The nanobody covered a patch of Licpodalin-4 1, a protein from Amblyomma ticks, where a short stretch of helix lay beside a strand and several loops. This surface mixed aliphatic and aromatic side chains with polar and charged ones. Nothing described here was measured: every structure and every effect on binding was predicted.

The target sequence was: MKARGMFLLALSLSALSTAIGTEIGPDPYEEDCMHFSEQKIRDMVNINGPLYVKLRNYDTRTHYRCHSMENIQQMSENVYRYRLRALYTRNRTFTEHYINSTLWESGLHEEPNAANYTENNNNVTVKLMTKNDNNTCFVLVRYTTDNEKHCDLLMTRETVDSHIPESCGGVYLQHCTNYREFSVELWKKNCSSDINIYEQLPAC

The starting nanobody sequence was: EVQLVESGGGLVQPGRSLTLSCAASGFSVSNSYAGWYRQAPGKQRELVAAILLNITAYADSVKGRFTISRDNAKNSIYLQMNSLRPEDTALYYCAAFDESSGKLYWGQGTQVTVSS

In silico complex, binder last:
Amino acid sequence: MKARGMFLLALSLSALSTAIGTEIGPDPYEEDCMHFSEQKIRDMVNINGPLYVKLRNYDTRTHYRCHSMENIQQMSENVYRYRLRALYTRNRTFTEHYINSTLWESGLHEEPNAANYTENNNNVTVKLMTKNDNNTCFVLVRYTTDNEKHCDLLMTRETVDSHIPESCGGVYLQHCTNYREFSVELWKKNCSSDINIYEQLPAC
Amino acid sequence: EVQLVESGGGLVQPGRSLTLSCAASGFSVSNSYAGWYRQAPGKQRELVAAILLNITAYADSVKGRFTISRDNAKNSIYLQMNSLRPEDTALYYCAAFDESSGKLYWGQGTQVTVSS
Repeated sequence: MKARGMFLLALSLSALSTAIGTEIGPDPYEEDCMHFSEQKIRDMVNINGPLYVKLRNYDTRTHYRCHSMENIQQMSENVYRYRLRALYTRNRTFTEHYINSTLWESGLHEEPNAANYTENNNNVTVKLMTKNDNNTCFVLVRYTTDNEKHCDLLMTRETVDSHIPESCGGVYLQHCTNYREFSVELWKKNCSSDINIYEQLPAC
Repeated sequence: EVQLVESGGGLVQPGRSLTLSCAASGFSVSNSYAGWYRQAPGKQRELVAAILLNITAYADSVKGRFTISRDNAKNSIYLQMNSLRPEDTALYYCAAFDESSGKLYWGQGTQVTVSS
């Protein structure tokens, strides 16, 4: 009985490979139990104010800059409404749209580490890969349908113009870089002033 | 013309140090991704060290022994290799990302051989 239950729990951890074979590899960073304390996504969603995308490793030729995400409302225990903004550099206008993000636990996590949302009729799952102890930086990961690893390094409004904390930066560089696409710096020196000008403009 | 040129490779004894240099021309390496990779015969190319903005990362096999750095004035990337081991023997490549073109550029490689 108990040995059977423990074996089923171990199979749940290795379920990533069950549909395609019996091969068991090491867990990725975002599912490695040695790092679960860095992966408490509620610490991220509870940040007051915007989180800015400092770096990402995908869509590196974008004409958008100054990307941000902000939890603007808790809809239920595990559902949060986010406002997403970016600056279109060619005409210097901000785009803005909203998603509802649902938190959940992946793998053997005992607290939420992951979030689901729908964007452009596509279901997206993102996981918190790491954060620092001060909750000023966060690394998110998701996988495309082609199993490409897409990462975003986020920083708080108060820290985004400072050096990237080594704990987030190290994990990002070690786990989020490959030679298909390399990171782009989305937060530029002038993003703070551009956002301030935009937020002061009348709605009309 | 965009170009990355590595230099500083050679034959060294175990335990010694070596500095690799990578000079970029035709684009700036400031604040952009750059890295050192290596490929031993019969093996796949692997990342050794990377730098982006103020952040660095290292392969586990070289942590504490190798240091990547960047000199913006010389438009160059460096790899300081200390406490060299025979297993560090490989062809070392510099790679750097040019944000304006959206391309990763590679050097031709410099050979490092660590043997008695």

Residues were numbered sequentially along each chain, not by an antibody scheme. Each mutant of the binder was made from, and compared with, the best design so far, called the template.

## Gly102 to Leu

Gly102, in the binder's CDR3, only grazed target Arg61. In the computation, its mutation to Leu appeared neutral for binding. The leucine lay against target Arg61 and His63, and its backbone hydrogen-bonded to Arg61, but binder contacts with target Leu173 and Tyr179 were lost elsewhere, perhaps offsetting the gain. The template was unchanged.

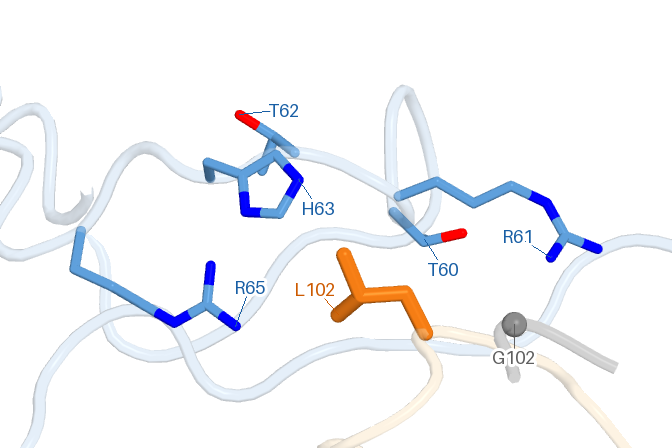
Gly102 to Leu, with the old residue in gray, the new one in orange, and target residues, including Arg61 and His63, in blue. Throughout, dashed lines are the polar contacts of just the one model drawn; the discussion ignores those that don't recur across predictions.

## Ser32 to Gly

Ser32, in CDR1, had no steady contact with the target. With Gly in its place, binding was expected to stay flat. The glycine made no lasting contact either, suggesting that this side chain contributed little, and the template kept Ser32.

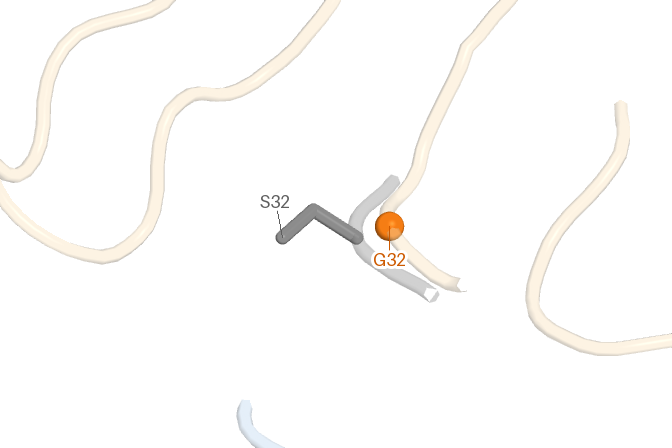
Ser32 to Gly, with no target residue near enough to be drawn.

## Leu52 to Ala

Leu52, in CDR2, rested on target Leu55 and Leu173. Shortening it to Ala left predicted affinity about as it was, and the mutation was not retained. The alanine merely brushed Leu173; binder Phe97 gained target Thr60, while binder Trp106 lost target Tyr179. Leucine's packing here had probably been worth little.

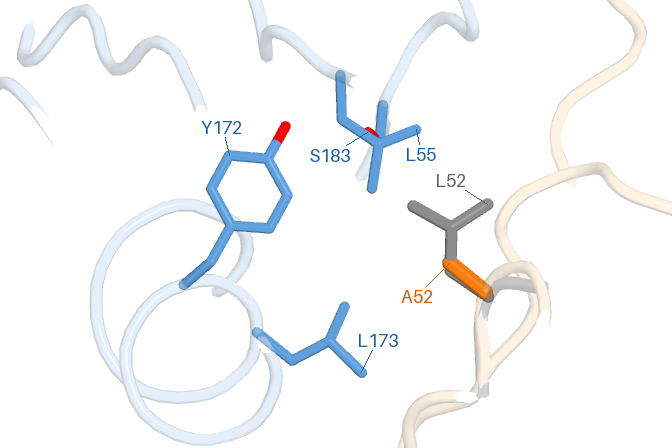
Leu52 to Ala, with target Leu55, Tyr172, Leu173 and Ser183.

## Leu52 to Ile

The same leucine, against target Leu55 and Leu173, was next changed to its isomer Ile. The prediction was for better binding, and this mutant became the template. Isoleucine kept both contacts and added target Ser183, so branching nearer the backbone may have suited the site's shape. Nearby, binder Leu47 gained target Thr177, whereas binder Tyr33 lost both Thr177 and Leu173.

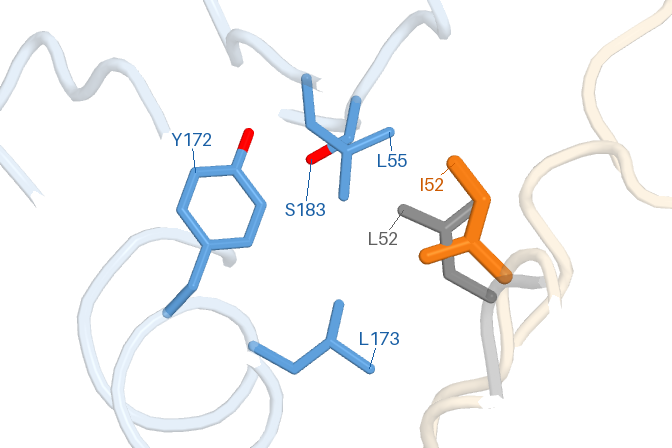
Leu52 to Ile, with target Leu55, Tyr172, Leu173 and Ser183.

## Ala57 to Gly and Phe97 to Leu

This mutant paired Ala57 to Gly in CDR2 with Phe97 to Leu in CDR3; the old residues had touched target Leu173 and Phe182, respectively. The pair was predicted to be strongly affinity-enhancing, and both mutations entered the template.

Leu97 still met Phe182, while Gly57 only skimmed target Gly170 and Leu173. Binder Tyr33 regained target Thr177, and binder Ile52 reached target Val184. Removing a methyl group may have let CDR2 settle against the helix, but neither mutation was tested alone, so the credit could not be assigned.

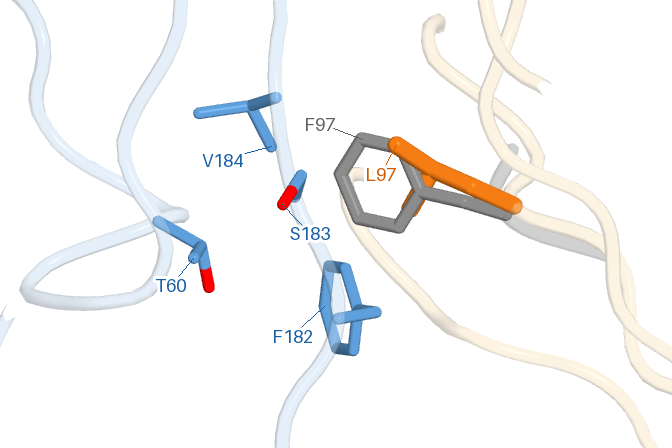
Phe97 to Leu, with target Thr60, Phe182, Ser183 and Val184.

## Ala50 to Val

Ala50, in CDR2, lightly touched target Leu173 and Thr177. As modelled, its mutation to Val appeared to make little difference. Valine packed against Leu173, but binder Ile52 lost that residue and target Val184, suggesting a simple trade of hydrophobic contacts. The template kept Ala50.

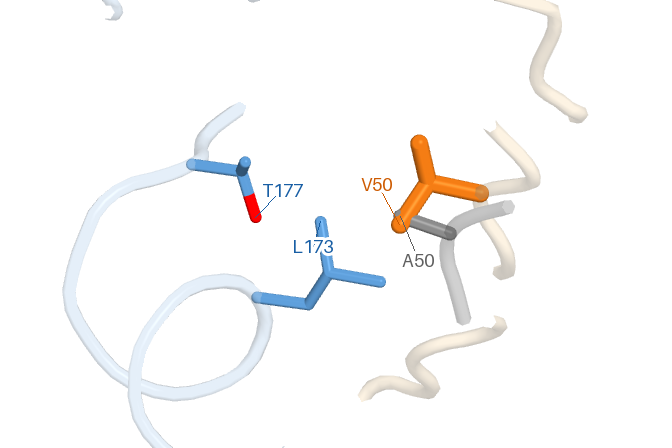
Ala50 to Val, beside target Leu173 and Thr177.

## Gly57 to Asp

Binder Gly57 lay just within reach of target Gly170 and Leu173. With Asp there, binding was predicted to fall steeply, and the mutation was discarded. The mutant could not be placed on the target with confidence, so its contacts were unknown. A carboxylate would plausibly have been costly to fit and desolvate against this largely nonpolar part of the helix.

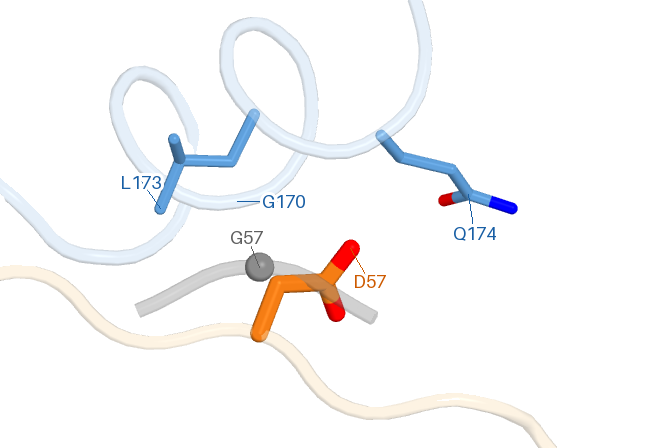
Gly57 to Asp, with target Gly170, Leu173 and Gln174.

## Gly102 to Tyr

In this template, the backbone of binder Gly102 hydrogen-bonded to target Arg61. Mutation to Tyr left computed affinity essentially unchanged and was not adopted. The tyrosine lay on target Arg61 and Val184 and hydrogen-bonded to target Arg65. The contacts did not explain why these additions brought no benefit.

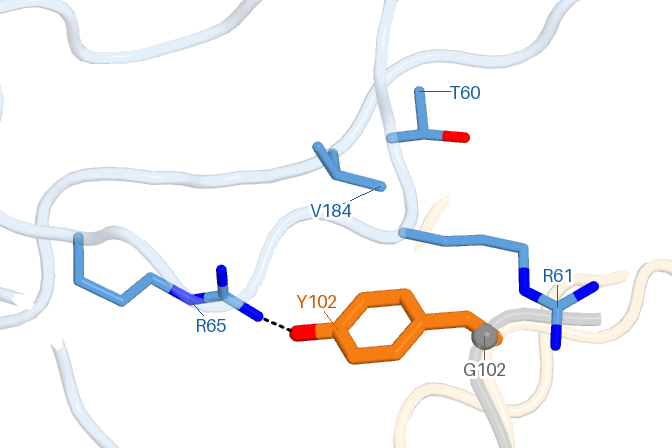
Gly102 to Tyr, with target Thr60, Arg61, Arg65 and Val184.

## Gly57 to Ser

Binder Gly57, which skimmed target Gly170 and Leu173, was changed to Ser. The predicted verdict was worse binding, so glycine stayed. Serine pressed on Leu173, and binder Leu53 gained target Lys54. However, binder Ile52 lost target Val184, and framework Asp60 and Lys63 lost their hydrogen bonds to target Gln174. Even a small side chain seemed to disturb the binder's seating on the helix.

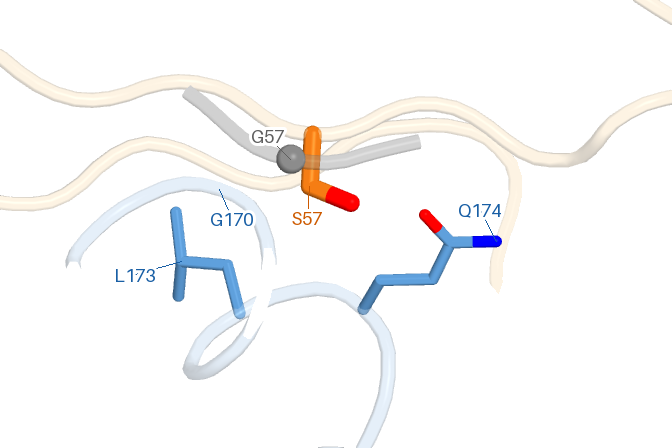
Gly57 to Ser, with target Gly170, Leu173 and Gln174.

## Ile52 to Ala and Ile55 to Val

In CDR2, Ile52 contacted target Leu55, Leu173, Ser183 and Val184, and binder Ile55 contacted target Ile164, Gly169 and Leu173. Shortening them to Ala and Val, respectively, was predicted to be strongly affinity-reducing, and the template stood.

Val55 kept the same partners, whereas Ala52 retained only faint contact with the two target leucines. A new hydrogen bond from binder Tyr37 to the backbone of target Asn178 evidently did not compensate. Lost packing at position 52 was the likelier cause, although this mutant did not isolate it.

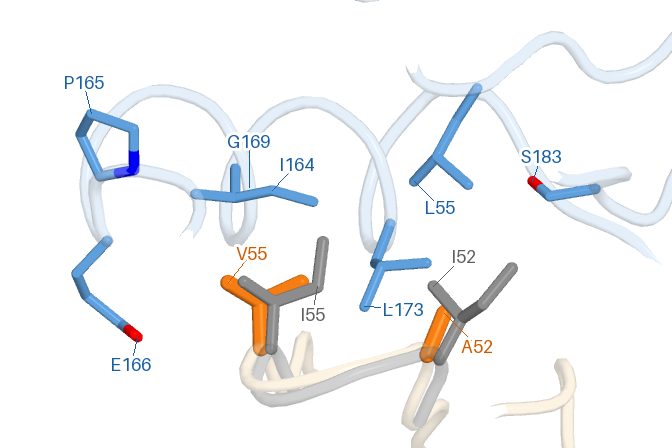
Ile52 to Ala and Ile55 to Val, with target residues including Leu55, Ile164, Gly169, Leu173 and Ser183.

## Ile52 to Val and Leu53 to Asp

Binder Ile52, spanning target Leu55, Leu173, Ser183 and Val184, became Val, while binder Leu53, which rested on target Glu185, became Asp. In the computation, the pair appeared to compromise binding severely, and neither was kept.

The binder shifted on the target. Val52 touched target Ile164 and Leu173, Asp53 hydrogen-bonded to target His163 and the Ile164 backbone, and the salt bridge from binder Glu99 to target Lys188 broke. Repulsion between Asp53 and Glu185, reduced packing at position 52, or both could have driven the move.

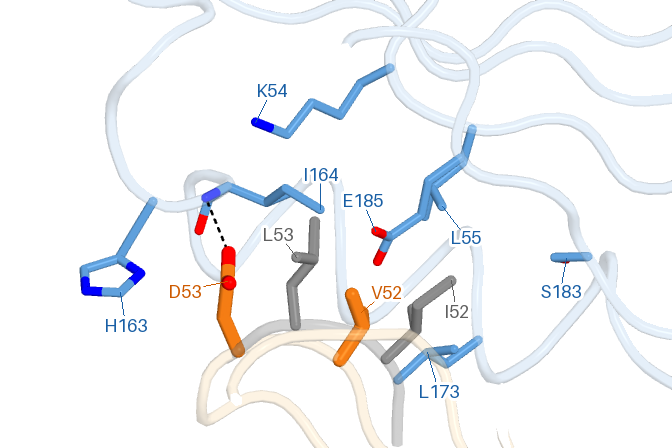
Ile52 to Val and Leu53 to Asp, with target residues including His163, Ile164, Leu173 and Glu185.

## Ile51 to Phe

Ile51, in CDR2, made only marginal contact with target Leu173. With Phe substituted, binding was expected to drop sharply, and the template kept Ile51. The ring made no closer contact, while binder Ile52 lost target Ser183 and Val184, and binder Glu99 lost its salt bridge. The extra bulk may have distorted the loop that presented Ile52.

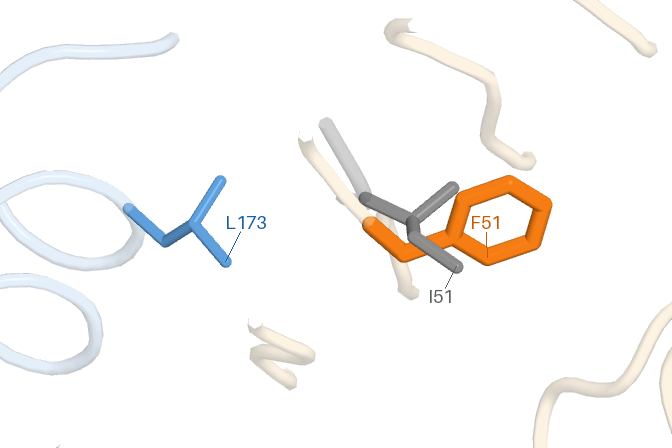
Ile51 to Phe, near target Leu173.

## Tyr33 to Thr

Tyr33, in CDR1, lay across target Thr177, Phe182 and Ser183. Mutation to Thr greatly weakened predicted affinity and was not carried forward. Threonine kept Phe182 and hydrogen-bonded to the Ser183 backbone, but it missed Thr177, and binder Ile52 again lost target Ser183 and Val184. The aromatic ring probably both filled space and supported the neighbouring packing, roles that a hydrogen bond could not replace.

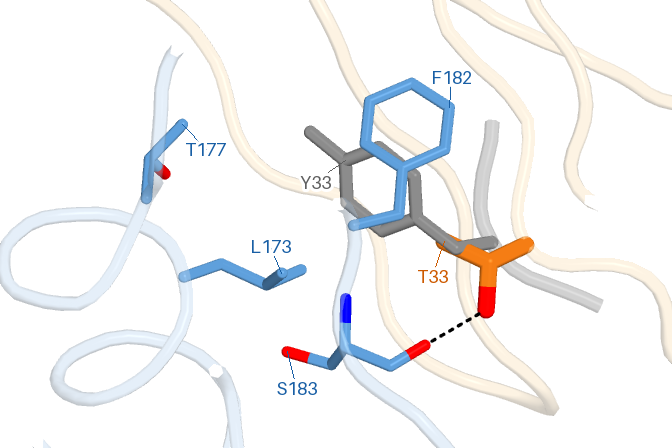
Tyr33 to Thr, with target Leu173, Thr177, Phe182 and Ser183.

## Ile52 to Val

Binder Ile52, in contact with target Leu55, Leu173, Ser183 and Val184, was now changed to Val alone. The computed result was worse binding, and isoleucine remained. Valine held the two leucines but fell short of Ser183 and Val184. Because valine shared isoleucine's branching and leucine its size, the site seemed to favor the two properties together.

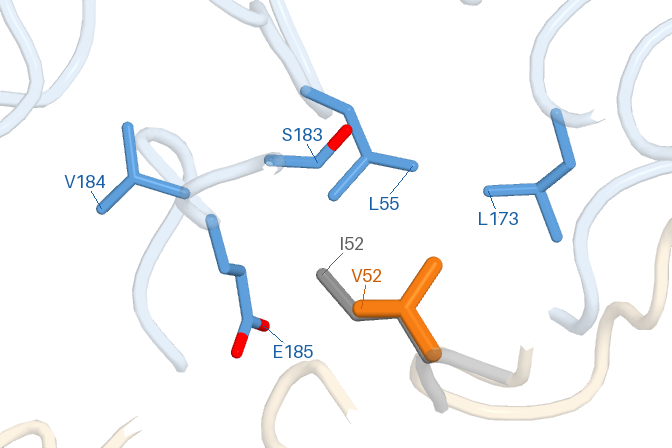
Ile52 to Val, with target Leu55, Leu173, Ser183, Val184 and Glu185.

## Ile55 to Ala

Binder Ile55 sat against target Ile164, Gly169 and Leu173. Its mutation to Ala was predicted to be affinity-enhancing, and the mutant became the template. Alanine kept Ile164 and Gly169 but gave up Leu173, and framework Trp106 gained contact with target Tyr179. The larger side chain may have crowded the helix, where a methyl group was enough.

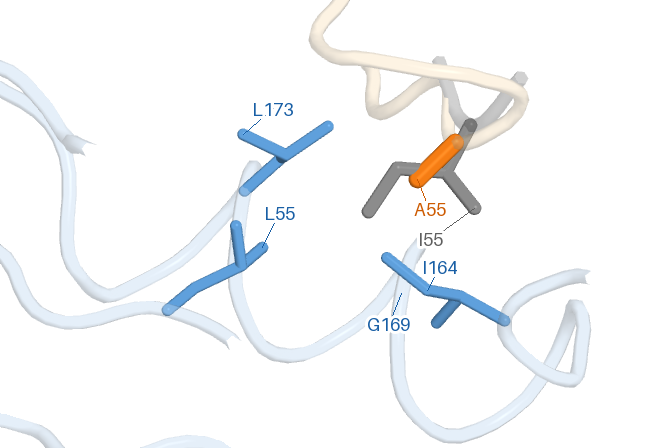
Ile55 to Ala, with target Leu55, Ile164, Gly169 and Leu173.

## Gly57 to Tyr

Binder Gly57 now grazed target Gly170, Leu173 and Gln174. With Tyr in its place, binding was predicted to go down steeply, so the template was retained. The ring packed against Leu173 and Gln174, but binder Tyr33, Leu47 and Ala50 lost target Ser183, Thr177 and Leu173, respectively. As with serine, a side chain here seemed to wedge the surfaces apart.

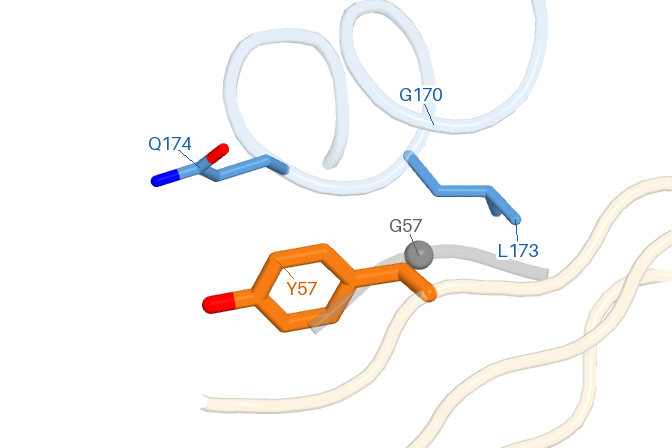
Gly57 to Tyr, with target Gly170, Leu173 and Gln174.

## Ala55 to Val and Gly102 to Asn

Binder Ala55, touching target Ile164 and Gly169, became Val, and binder Gly102, whose backbone bonded to target Arg61, became Asn. The prediction was for worse binding, and neither mutation was adopted.

Val55 restored contact with target Leu173, while binder Asn54 lost its packing against Ile164. Asn102 kept the backbone bond, leaned on Arg61 and hydrogen-bonded to the backbone of target Thr60. Renewed crowding at position 55 would fit the earlier advantage of alanine, though a cost from asparagine could not be excluded.

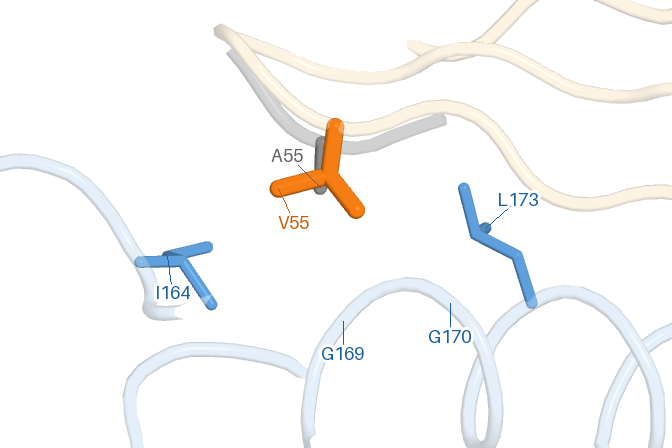
Ala55 to Val, with target Ile164, Gly169, Gly170 and Leu173.

## Gly102 to Leu in a later template

Binder Gly102, still bonded through its backbone to target Arg61, was again mutated to Leu. As modelled, the mutation appeared neutral, and glycine was kept. Leucine preserved the bond and added packing against Arg61. As with tyrosine, extra contact seemed to count for little here, perhaps because the position lay at the rim of the interface.

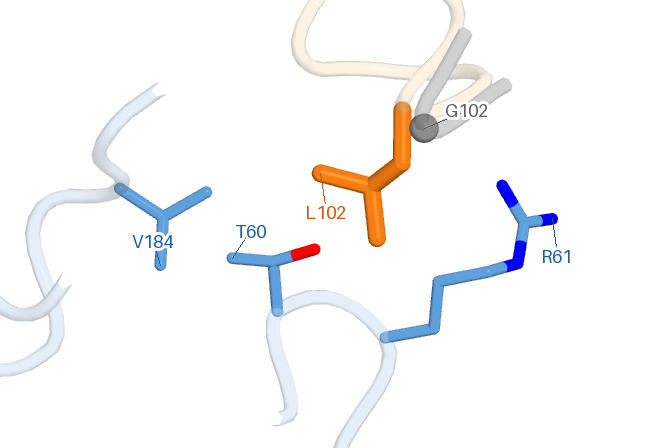
Gly102 to Leu, with target Thr60, Arg61 and Val184.

## What the predictions favored

The best design overall carried Leu52 to Ile, Ile55 to Ala, Ala57 to Gly and Phe97 to Leu. It was predicted to bind far better than the starting nanobody, and its interface was modelled with confidence.

Its sequence was: EVQLVESGGGLVQPGRSLTLSCAASGFSVSNSYAGWYRQAPGKQRELVAAIILNATGYADSVKGRFTISRDNAKNSIYLQMNSLRPEDTALYYCAALDESSGKLYWGQGTQVTVSS

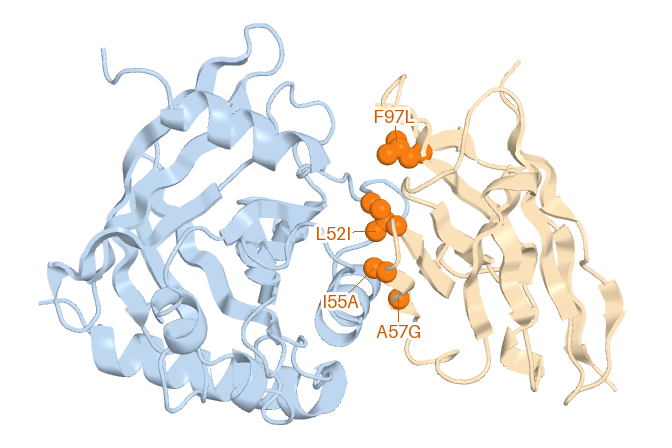
The final complex, with the target in pale blue, the binder in pale orange and the side chains that differ from the start as orange spheres.

The predictions favored a closely fitted, largely nonpolar CDR2. Position 52 was best served by isoleucine, which reached from target Leu55 and Leu173 to Ser183 and Val184. Facing the helix, small residues were preferred: alanine at binder position 55 and glycine at 57. In CDR1, the large aromatic Tyr33 was favored for covering target Thr177, Phe182 and Ser183.

Around this core, binder Leu97 and Leu104 met target Phe182, and framework Tyr37, Arg45 and Trp106 met target Tyr179. Polar links ran from binder Asn54 to the target Ile164 backbone, from binder Asp60 and Lys63 to target Gln174, and from binder Glu99 to target Lys188. The individual worth of these surrounding contacts was not tested.

The predictions argued against adding a side chain at binder position 57, placing an aromatic ring at 51, or shortening 33 or 52. They also disfavored bulk at 55 and, less certainly, an acid at 53. Mutations at 32, 50 and 102 offered no predicted gain. Overall, side chains that preserved the fit of their neighbours fared better than those that simply added contacts of their own.